The site examined here, on a gammaproteobacterial transcriptional regulator of the AraC family, posed a mixed chemical problem. Its helices displayed arginine and lysine beside aromatic and aliphatic side chains, so a binder had to cover nonpolar surface without stranding the neighbouring charges. The binder was an antibody Fv. All structures and binding outcomes reported here came from computation, and none was measured.

Target sequence: MPSSNDKLLQPILHTLEHQPTNEKSLKEWADELHTTERTLARHCQDKLGMSFTEWRQRRKFLYSLHLLRKGLSVKEIALTLGYHQASPFISLFKRHAACTPEQYRQRFYPRTEQPQ

Starting Fv: VH: QVQLQESGPGLVKPSETLSLTCTVSGGSIRSNFVAWGWIRQPPGKGLEWIGSITYDGITTYNPSLKSRVTISVDTSKNQFSLKMNSMTAADTAVYYCAREEVEFIPGEPPTVIKYFDYWGQGTLVTVSS VL: QSALTQPPSVSGAPGQRVAISCTGSSANIGDGNLVHWYQQLPRTAPKLLIYGGNKRPSGVPDRFSGSQSGTSASLVITGLQPEDEADYFCQSYDINFETNVFGTGTKVTVL

Predicted structure:
Amino acid sequence: MPSSNDKLLQPILHTLEHQPTNEKSLKEWADELHTTERTLARHCQDKLGMSFTEWRQRRKFLYSLHLLRKGLSVKEIALTLGYHQASPFISLFKRHAACTPEQYRQRFYPRTEQPQ
Amino acid sequence: QVQLQESGPGLVKPSETLSLTCTVSGGSIRSNFVAWGWIRQPPGKGLEWIGSITYDGITTYNPSLKSRVTISVDTSKNQFSLKMNSMTAADTAVYYCAREEVEFIPGEPPTVIKYFDYWGQGTLVTVSS
Amino acid sequence: QSALTQPPSVSGAPGQRVAISCTGSSANIGDGNLVHWYQQLPRTAPKLLIYGGNKRPSGVPDRFSGSQSGTSASLVITGLQPEDEADYFCQSYDINFETNVFGTGTKVTVL
Repeated sequence: MPSSNDKLLQPILHTLEHQPTNEKSLKEWADELHTTERTLARHCQDKLGMSFTEWRQRRKFLYSLHLLRKGLSVKEIALTLGYHQASPFISLFKRHAACTPEQYRQRFYPRTEQPQ
Repeated sequence: QVQLQESGPGLVKPSETLSLTCTVSGGSIRSNFVAWGWIRQPPGKGLEWIGSITYDGITTYNPSLKSRVTISVDTSKNQFSLKMNSMTAADTAVYYCAREEVEFIPGEPPTVIKYFDYWGQGTLVTVSS
Repeated sequence: QSALTQPPSVSGAPGQRVAISCTGSSANIGDGNLVHWYQQLPRTAPKLLIYGGNKRPSGVPDRFSGSQSGTSASLVITGLQPEDEADYFCQSYDINFETNVFGTGTKVTVL
């Protein structure tokens, strides 16, 4: 069961809820929290049911909506979120949104179009 | 108005594969901001989402069922389908297809919500020897 | 992954008010995750009753209302009528697990 009440994970989960682009590694979190990477990884698996990397990736979709409003290109968004290519970001986006990032942008943040 | 109708066998033997099809009418399966879902309900019990598919083939699955479920879409027939392997008595249920609407709520952070606005009538699938 | 928690049953006399709770977590109800409600009359498919926390589709009477706060949501039926006797399910989308999660269901009995 994922738990927001786990004392060891709570600072990490709170930070990533408010700063989803935070790139601090699990090792860096372990150092900051005065524990080991192995201990944190075990808590992630036991309390969240997934790895820290997997959990962080799922939160990235929400931040991508903000970046789409700001007008970043799909490639820039993918790079900002830590992807090396646009394709894996587009796949994540489609799983949540049932459309491409550009279809979303066109519907909700259309740009001024040149006349034909 | 969009209508959905399940079809397939009502009886499946243990260990065999369930195969169901949902036919969409009164609208196109080729729609953005929607997915097409399967939900089941054992007799006298609650609803369980099985999985959903977009018209261009992007699937999402209930993690508890994912290992034995495949959802597919055939846009030329305006249909989507469910296959579920290794059926047991615990899989006896009414199976529904439904349209999953995806809506965005502005905010900080923004949110996505998903709900099922049109449902088929349901088809009872009994797993029995 | 766990279902959203609802009371198994509630009851009321015609004309009364009943409320159905739906309790989850911050991952599936809190912080802008909105709850949807379905009515299932006996031997029929579920029907969308409330979406987006508090919105009624066309054709749903205004005696049905939804609200939510924290990790809980509530469906309220005022002016309870005999035809309201049904099962009611809440549902939300858990973005972390990419999963649609239904509540355990509540049977409303009209006395």

Numbering ran sequentially along each chain, not by an antibody scheme, and residues without a heavy-chain or light-chain label belong to the target. Each variant was built on and compared with the best design so far, termed the reference.

## Variant 1: heavy-chain A35M/I58E, light-chain E98L

Heavy-chain Ala35 in CDR-H1 had no steady target contact, while heavy-chain Ile58 in CDR-H2 lay against Lys94 and Arg95. Light-chain Glu98 in CDR-L3 formed salt bridges with Arg58 and Arg95 and touched His96. In our computational screen, the three mutations were predicted to strengthen binding, and they were carried forward.

Heavy-chain Glu58 retained the packing, hydrogen-bonded to Ser91 and paired with Arg95, plausibly suiting this basic patch better than isoleucine. Heavy-chain Met35 grazed Arg95 and Ala98, and light-chain Leu98 gave up both salt bridges but stayed against His96. The individual contributions were not separable.

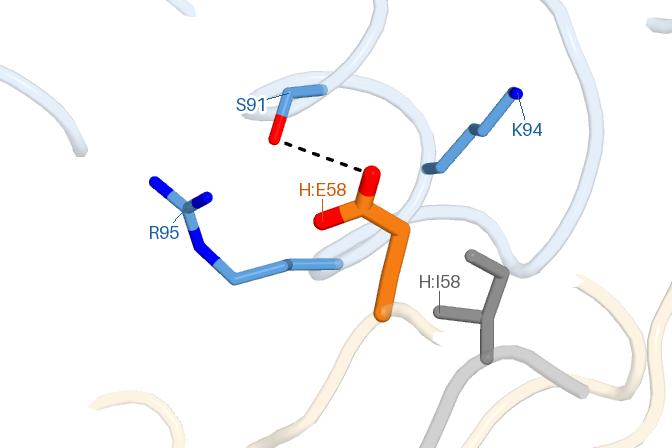
Heavy-chain I58E with Ser91, Lys94 and Arg95, showing the old side chain in gray, the new one in orange and target residues in blue. The close-ups each come from a single predicted structure, whose polar contacts are dashed; some don't hold up in repeat predictions, and the text doesn't count them.

## Variant 2: heavy-chain F33L, light-chain Y93L

Heavy-chain Phe33 in CDR-H1 shared a backbone hydrogen bond with Ala98 and rested against Cys99, Arg107 and Phe108. Light-chain Tyr93 in CDR-L3 only brushed His96. For this variant, predicted affinity fell relative to the reference.

Heavy-chain Leu33 preserved the hydrogen bond but no longer reached Phe108, and light-chain Leu93 made no lasting contact. Leucine may have been too small to replace one or both rings.

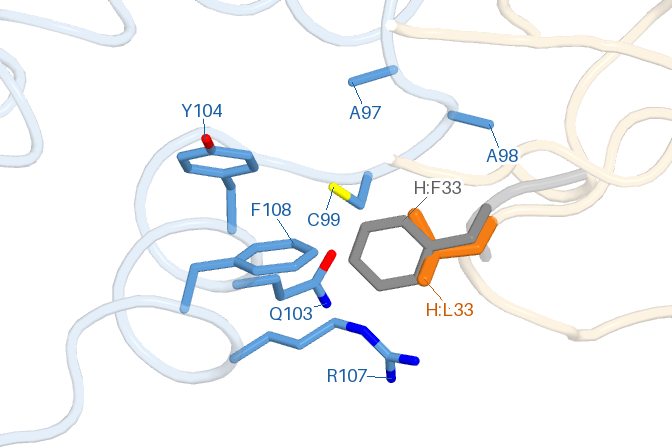
Heavy-chain F33L with Ala98, Cys99, Arg107 and Phe108.

## Variant 3: heavy-chain E108K, light-chain F97L

Heavy-chain Glu108 in CDR-H3 paired with Arg69, and light-chain Phe97 in CDR-L3 contacted Pro2, Leu48, Gly49 and Met50. The binder with both mutations was predicted to underperform the reference.

Neither new side chain held a steady contact. The charge reversal, the lost aromatic packing or both could have been responsible.

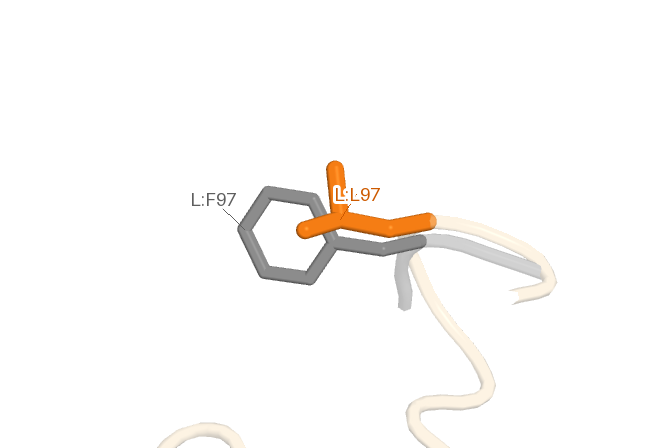
Light-chain F97L, with the old binder laid onto the new pose and no target residue near enough to draw.

## Variant 4: heavy-chain P110A, light-chain D31E

Heavy-chain Pro110 in CDR-H3 sat against Leu65. Light-chain Asp31 in CDR-L1 touched Met1 and hydrogen-bonded to its backbone. The binder bearing these mutations performed worse than the reference in the model.

Heavy-chain Ala110 only skimmed Leu62 and Leu65, and light-chain Glu31 lost the hydrogen bond, merely grazing Pro2. Alanine probably offered less packing surface, while glutamate may have carried the same charge too far out.

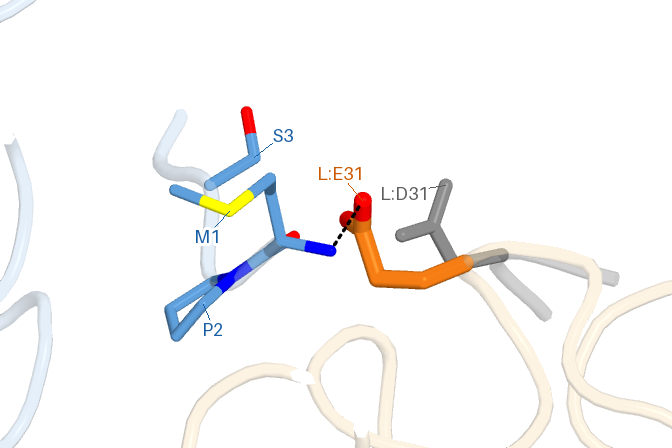
Light-chain D31E with Met1, Pro2 and Ser3.

## Variant 5: heavy-chain V34I, light-chain I95V

Heavy-chain Val34 in CDR-H1 lightly touched Ala98. Light-chain Ile95 in CDR-L3 met Phe61 and made a backbone hydrogen bond to Arg58. The double mutant looked like a wash in the predictions and was not retained.

Heavy-chain Ile34 remained peripheral, and light-chain Val95 had only faint contacts with Arg58, Phe61 and His96. The contacts did not explain why this loosening was tolerated.

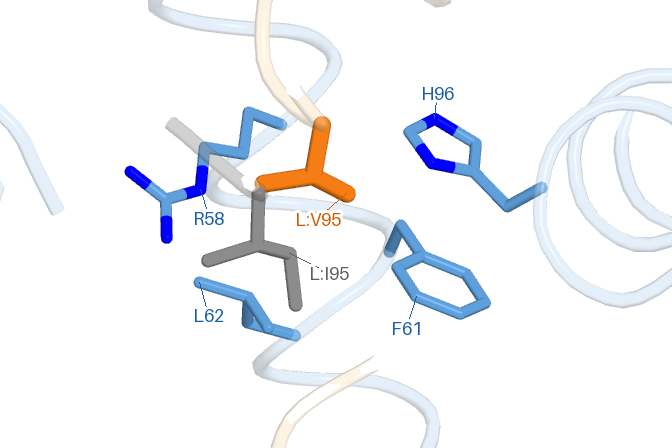
Light-chain I95V with Arg58, Phe61, Leu62 and His96.

## Variant 6: heavy-chain E108P, light-chain N96T

Heavy-chain Glu108 held its salt bridge with Arg69, while light-chain Asn96 in CDR-L3 touched Met1 and Pro2 and hydrogen-bonded to Arg58. In terms of predicted binding, the mutations made the binder superior to the reference, which it replaced.

Heavy-chain Pro108 had no steady contact. Light-chain Thr96 kept the Arg58 bond and packed against Glu54, and light-chain Tyr93 regained a hydrogen bond to His96, although heavy-chain Glu58 lost its salt bridge. Proline and the β-branched threonine both restrict backbone motion, so either may have steadied its loop.

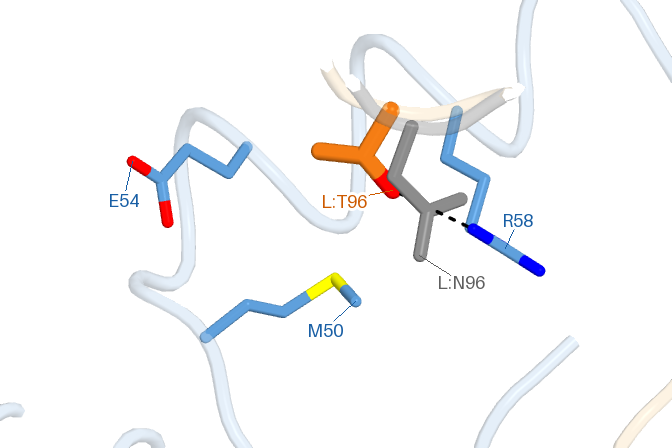
Light-chain N96T with Met50, Glu54 and Arg58, the old binder laid onto the new pose.

## Variant 7: light-chain T96I/L98F

Light-chain Thr96 engaged Glu54 and Arg58, and light-chain Leu98 lay against Arg95 and His96. In the screen, T96I/L98F was predicted to weaken binding greatly.

The pose shifted. Light-chain Ile96, lacking a hydroxyl, lost the Arg58 bond, and light-chain Phe98 settled against Arg58, Leu62 and His96. Heavy-chain Val112 left Phe61, and heavy-chain Lys114 lost its bond to the Arg95 backbone. The missing polar anchor or the bulkier ring may have displaced the binder.

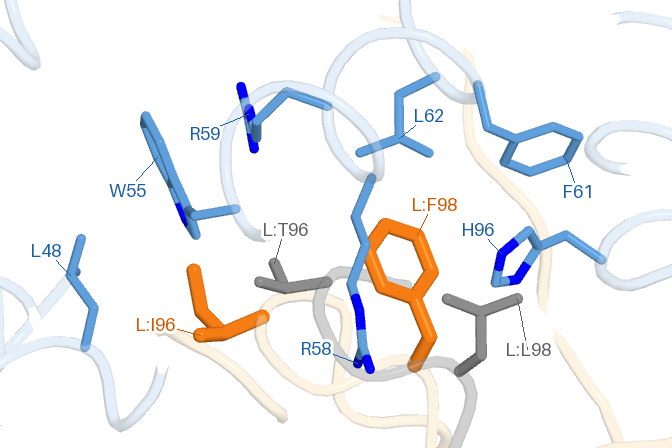
Light-chain T96I/L98F with Trp55, Arg58, Leu62 and His96, the old binder laid onto the new pose.

## Variant 8: heavy-chain T54W/D56Y, light-chain A27E

In CDR-H2, heavy-chain Thr54 contacted Ala98 and heavy-chain Asp56 formed a salt bridge with Lys94. Light-chain Ala27 in CDR-L1 brushed Gly49 and Arg58. Computed affinity for this variant fell far below that of the reference.

The binder could not be placed reliably, so no new contacts could be assigned. Crowding by two large rings and removal of the charge facing Lys94 were possible causes.

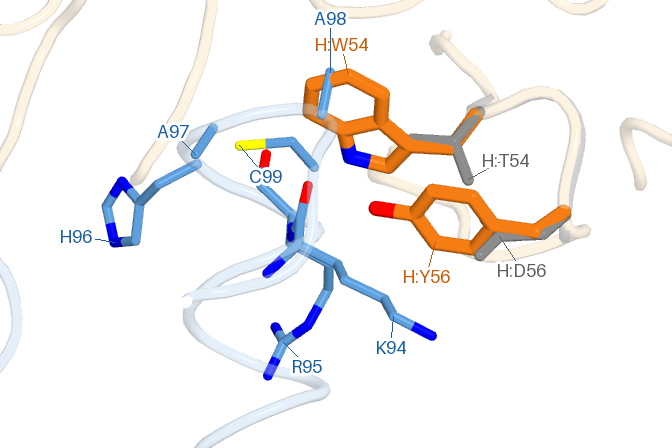
Heavy-chain T54W/D56Y with Lys94, Arg95 and Ala98, the variant laid onto the earlier design's pose.

## Variant 9: heavy-chain P106L, light-chain S26T

Heavy-chain Pro106 in CDR-H3 had no persistent contact, and light-chain Ser26 in CDR-L1 scarcely reached Leu48 and Gly49. The binder with both mutations was predicted to outbind the reference and took its place.

Heavy-chain Leu106 reached Phe108, and light-chain Thr26 packed against Pro2 and Gly49. Other light-chain contacts formed with Arg58, Leu92 and His96. Modestly larger side chains appeared to extend the interface at its edges.

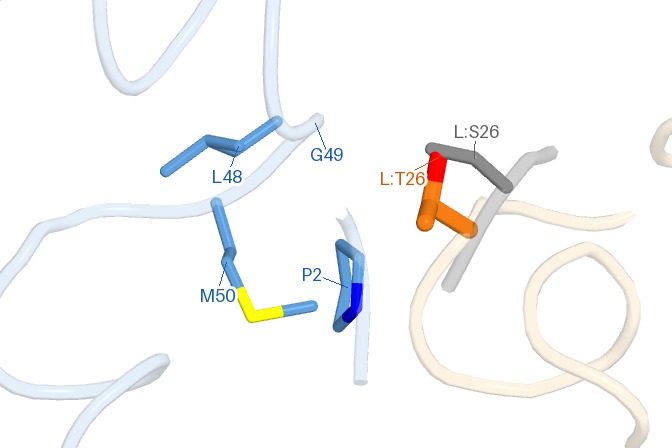
Light-chain S26T with Pro2, Leu48, Gly49 and Met50.

## Variant 10: heavy-chain F33W/T59A, light-chain T96N

Heavy-chain Phe33 engaged Ala98, Cys99 and Arg107, heavy-chain Thr59 in CDR-H2 grazed Arg95, and light-chain Thr96 contacted Glu54 and Arg58. The binder bearing all three mutations fell far short of the reference in the model.

Heavy-chain Trp33 added Gln103, and heavy-chain Ala59 still grazed Arg95. Light-chain Asn96 kept the Arg58 bond but exchanged Glu54 for Pro2 and Met50, while CDR-L1 lost contacts with Pro2, Gly49 and Arg58. That disturbance was a plausible source of the loss.

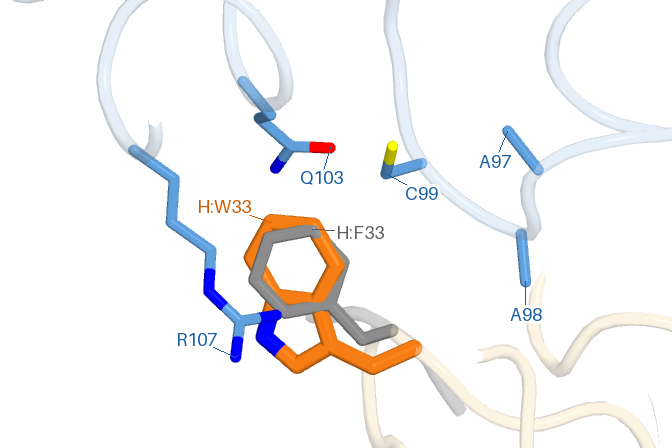
Heavy-chain F33W with Ala98, Cys99, Gln103 and Arg107.

## Variant 11: heavy-chain F33W/T59A

The same heavy-chain mutations, at the ring beside Cys99 and Arg107 and the threonine near Arg95, were made with light-chain Thr96 intact. The mutant looked about equal to the reference in predicted binding and was not kept.

Heavy-chain Trp33 again reached Gln103, without evident benefit. The comparison with variant 10 implicated light-chain T96N in that variant's decline.

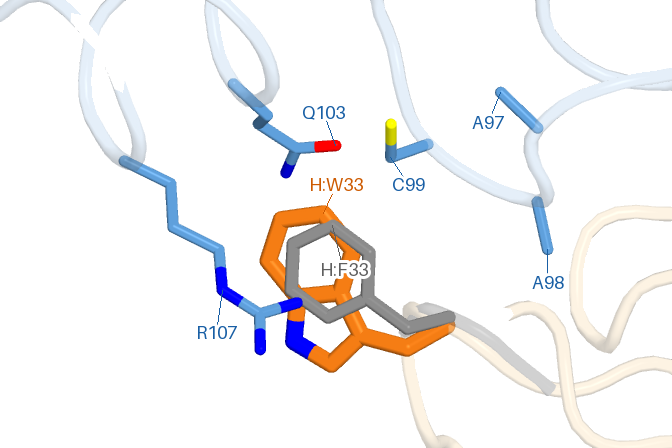
Heavy-chain F33W beside Ala98, Cys99, Gln103 and Arg107.

## Variant 12: heavy-chain D56L, light-chain D31Y/L98Y

Heavy-chain Asp56 paired with Lys94, and light-chain Asp31 now paired with Arg58 besides bonding to Met1. Light-chain Leu98 contacted Leu92, Arg95 and His96. In terms of modelled binding, these mutations made the binder far inferior to the reference.

Heavy-chain Leu56 hardly touched Lys94, light-chain Tyr31 retained only packing against Met1 and Pro2, and light-chain Tyr98 kept the leucine's partners. Losing both salt bridges was the likeliest explanation, although added bulk could have contributed.

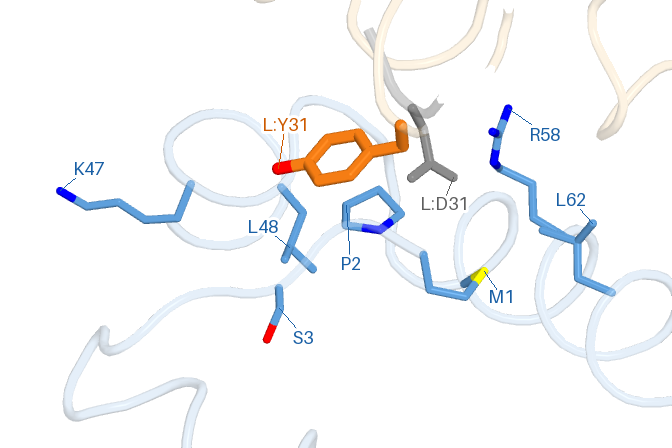
Light-chain D31Y with Met1, Pro2 and Arg58.

## Variant 13: heavy-chain P109I, light-chain T96N

Heavy-chain Pro109 in CDR-H3 lacked a steady partner, whereas light-chain Thr96 met Glu54 and Arg58. Our screen predicted that the pair of mutations would weaken binding.

Heavy-chain Ile109 brushed His18, and the adjacent backbone gained hydrogen bonds to Arg69. Light-chain Asn96 only skimmed Arg58 and Arg59, and CDR-L1 lost contacts with Gly49 and Arg58. The light-chain losses apparently outweighed the heavy-chain gains.

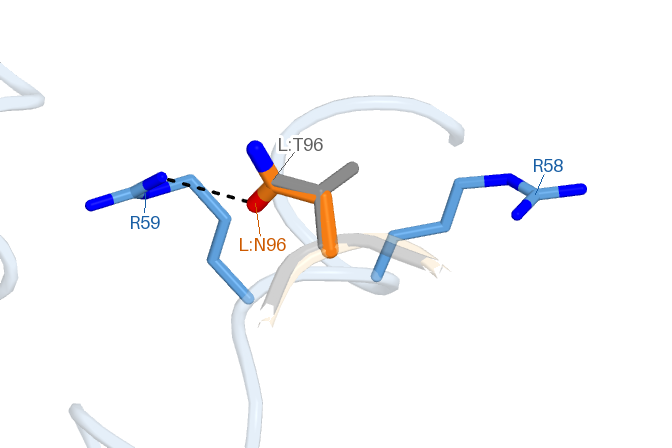
Light-chain T96N with Arg58 and Arg59, the old binder laid onto the new pose.

## Variant 14: heavy-chain T59A, light-chain G53S

Heavy-chain Thr59 had a marginal contact with Arg95, and light-chain Gly53 in CDR-L2 had no steady one. Predicted affinity stayed level, and the reference was retained.

Neither replacement added a contact, and light-chain Asp31 lost its packing against Arg58 without evident cost. Both mutated positions seemed peripheral.

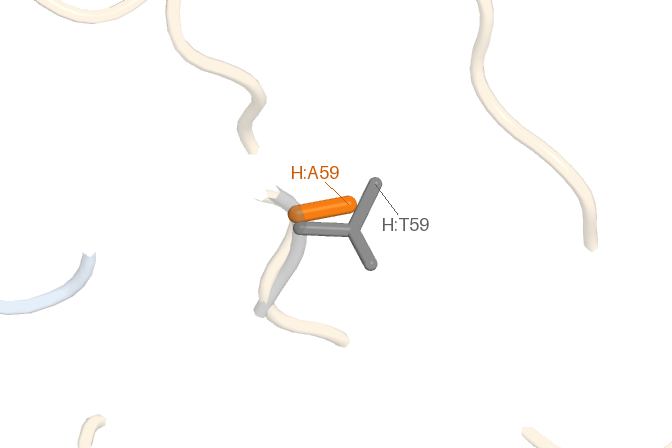
Heavy-chain T59A, with no target residue close enough to draw.

## Variant 15: heavy-chain F33W/D56S

Heavy-chain Phe33 lay against Cys99 and Arg107, and heavy-chain Asp56 countered the charge of Lys94. The binder with F33W/D56S was predicted to underperform the reference by a wide margin.

Heavy-chain Trp33 behaved as before, but heavy-chain Ser56 scarcely reached Lys94. Heavy-chain Glu58 paired with that lysine instead and abandoned Ser91. Because the tryptophan was tolerated in variant 11, loss of the aspartate was the probable cause.

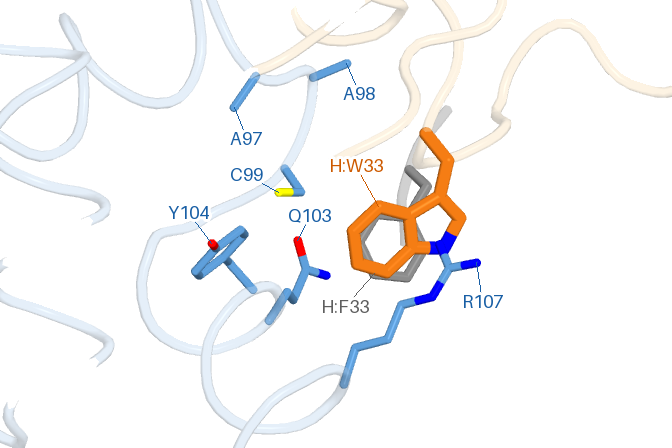
Heavy-chain F33W with Cys99, Gln103, Tyr104 and Arg107.

## Variant 16: heavy-chain T59A, light-chain T96N

Heavy-chain Thr59 grazed Arg95, while light-chain Thr96 touched Glu54 and hydrogen-bonded to Arg58. The binder bearing both mutations performed worse than the reference in the predictions.

Light-chain Asn96 lost both partners and lay against Met1 and Pro2. As in variants 10 and 13, light-chain Ala27 lost its backbone bond to Arg58. Since heavy-chain T59A had been tolerated elsewhere, light-chain Thr96 probably mattered, perhaps by helping to organise both light-chain loops around Arg58.

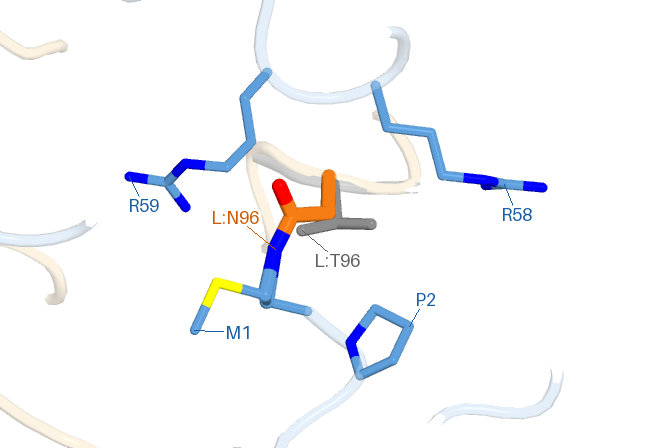
Light-chain T96N with Met1, Pro2, Arg58 and Arg59.

## Final design and site preferences

Variant 9 was the best design overall, carrying heavy-chain A35M/I58E/P106L/E108P and light-chain S26T/N96T/E98L. It was predicted to bind far better than the starting Fv, with a confidently modelled interface.

Final Fv: VH: QVQLQESGPGLVKPSETLSLTCTVSGGSIRSNFVMWGWIRQPPGKGLEWIGSITYDGETTYNPSLKSRVTISVDTSKNQFSLKMNSMTAADTAVYYCAREEVEFILGPPPTVIKYFDYWGQGTLVTVSS VL: QSALTQPPSVSGAPGQRVAISCTGSTANIGDGNLVHWYQQLPRTAPKLLIYGGNKRPSGVPDRFSGSQSGTSASLVITGLQPEDEADYFCQSYDITFLTNVFGTGTKVTVL

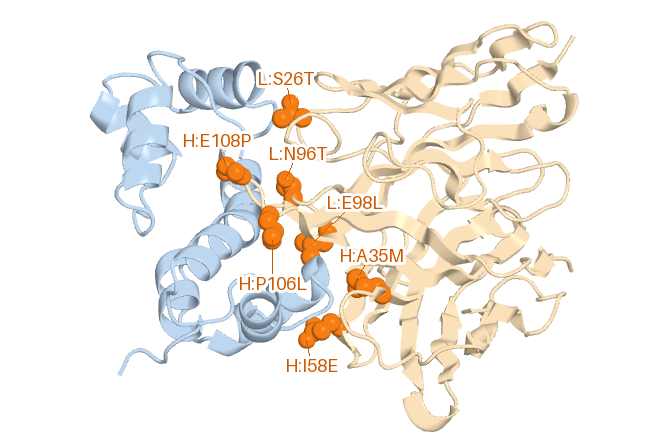
The whole final complex, with the target in pale blue, the binder in pale orange and side chains that differ from the start as orange spheres.

The predictions favored well-placed polar groups opposite the target's basic residues. Heavy-chain Asp56 paired with Lys94, next to the bond from heavy-chain Glu58 to Ser91. Arg58 was held by light-chain Asp31, Asn33 and Thr96 and by the backbone of light-chain Ala27. Charge pairing alone was not the rule, since improved variants gave up the salt bridges of light-chain Glu98 and heavy-chain Glu108.

Around these anchors, the predictions favored nonpolar side chains of suitable size. These included an aromatic ring at heavy-chain position 33, heavy-chain Phe104 and Leu106 against Phe108, heavy-chain Pro110 and Val112 against Leu65 and Phe61, and light-chain Phe97 and Leu98. Heavy-chain Lys114 and light-chain Tyr93 supplied hydrogen bonds at His96. Some of these positions were never varied and the rest changed only in combination, so their individual roles remained inferences.

The predictions argued most consistently against removing the acid at heavy-chain position 56 or replacing light-chain Thr96 with asparagine or isoleucine. With less certainty, they also favored keeping light-chain Asp31, avoiding aromatic bulk at light-chain position 98, and leaving contacting rings intact instead of trimming them to leucine.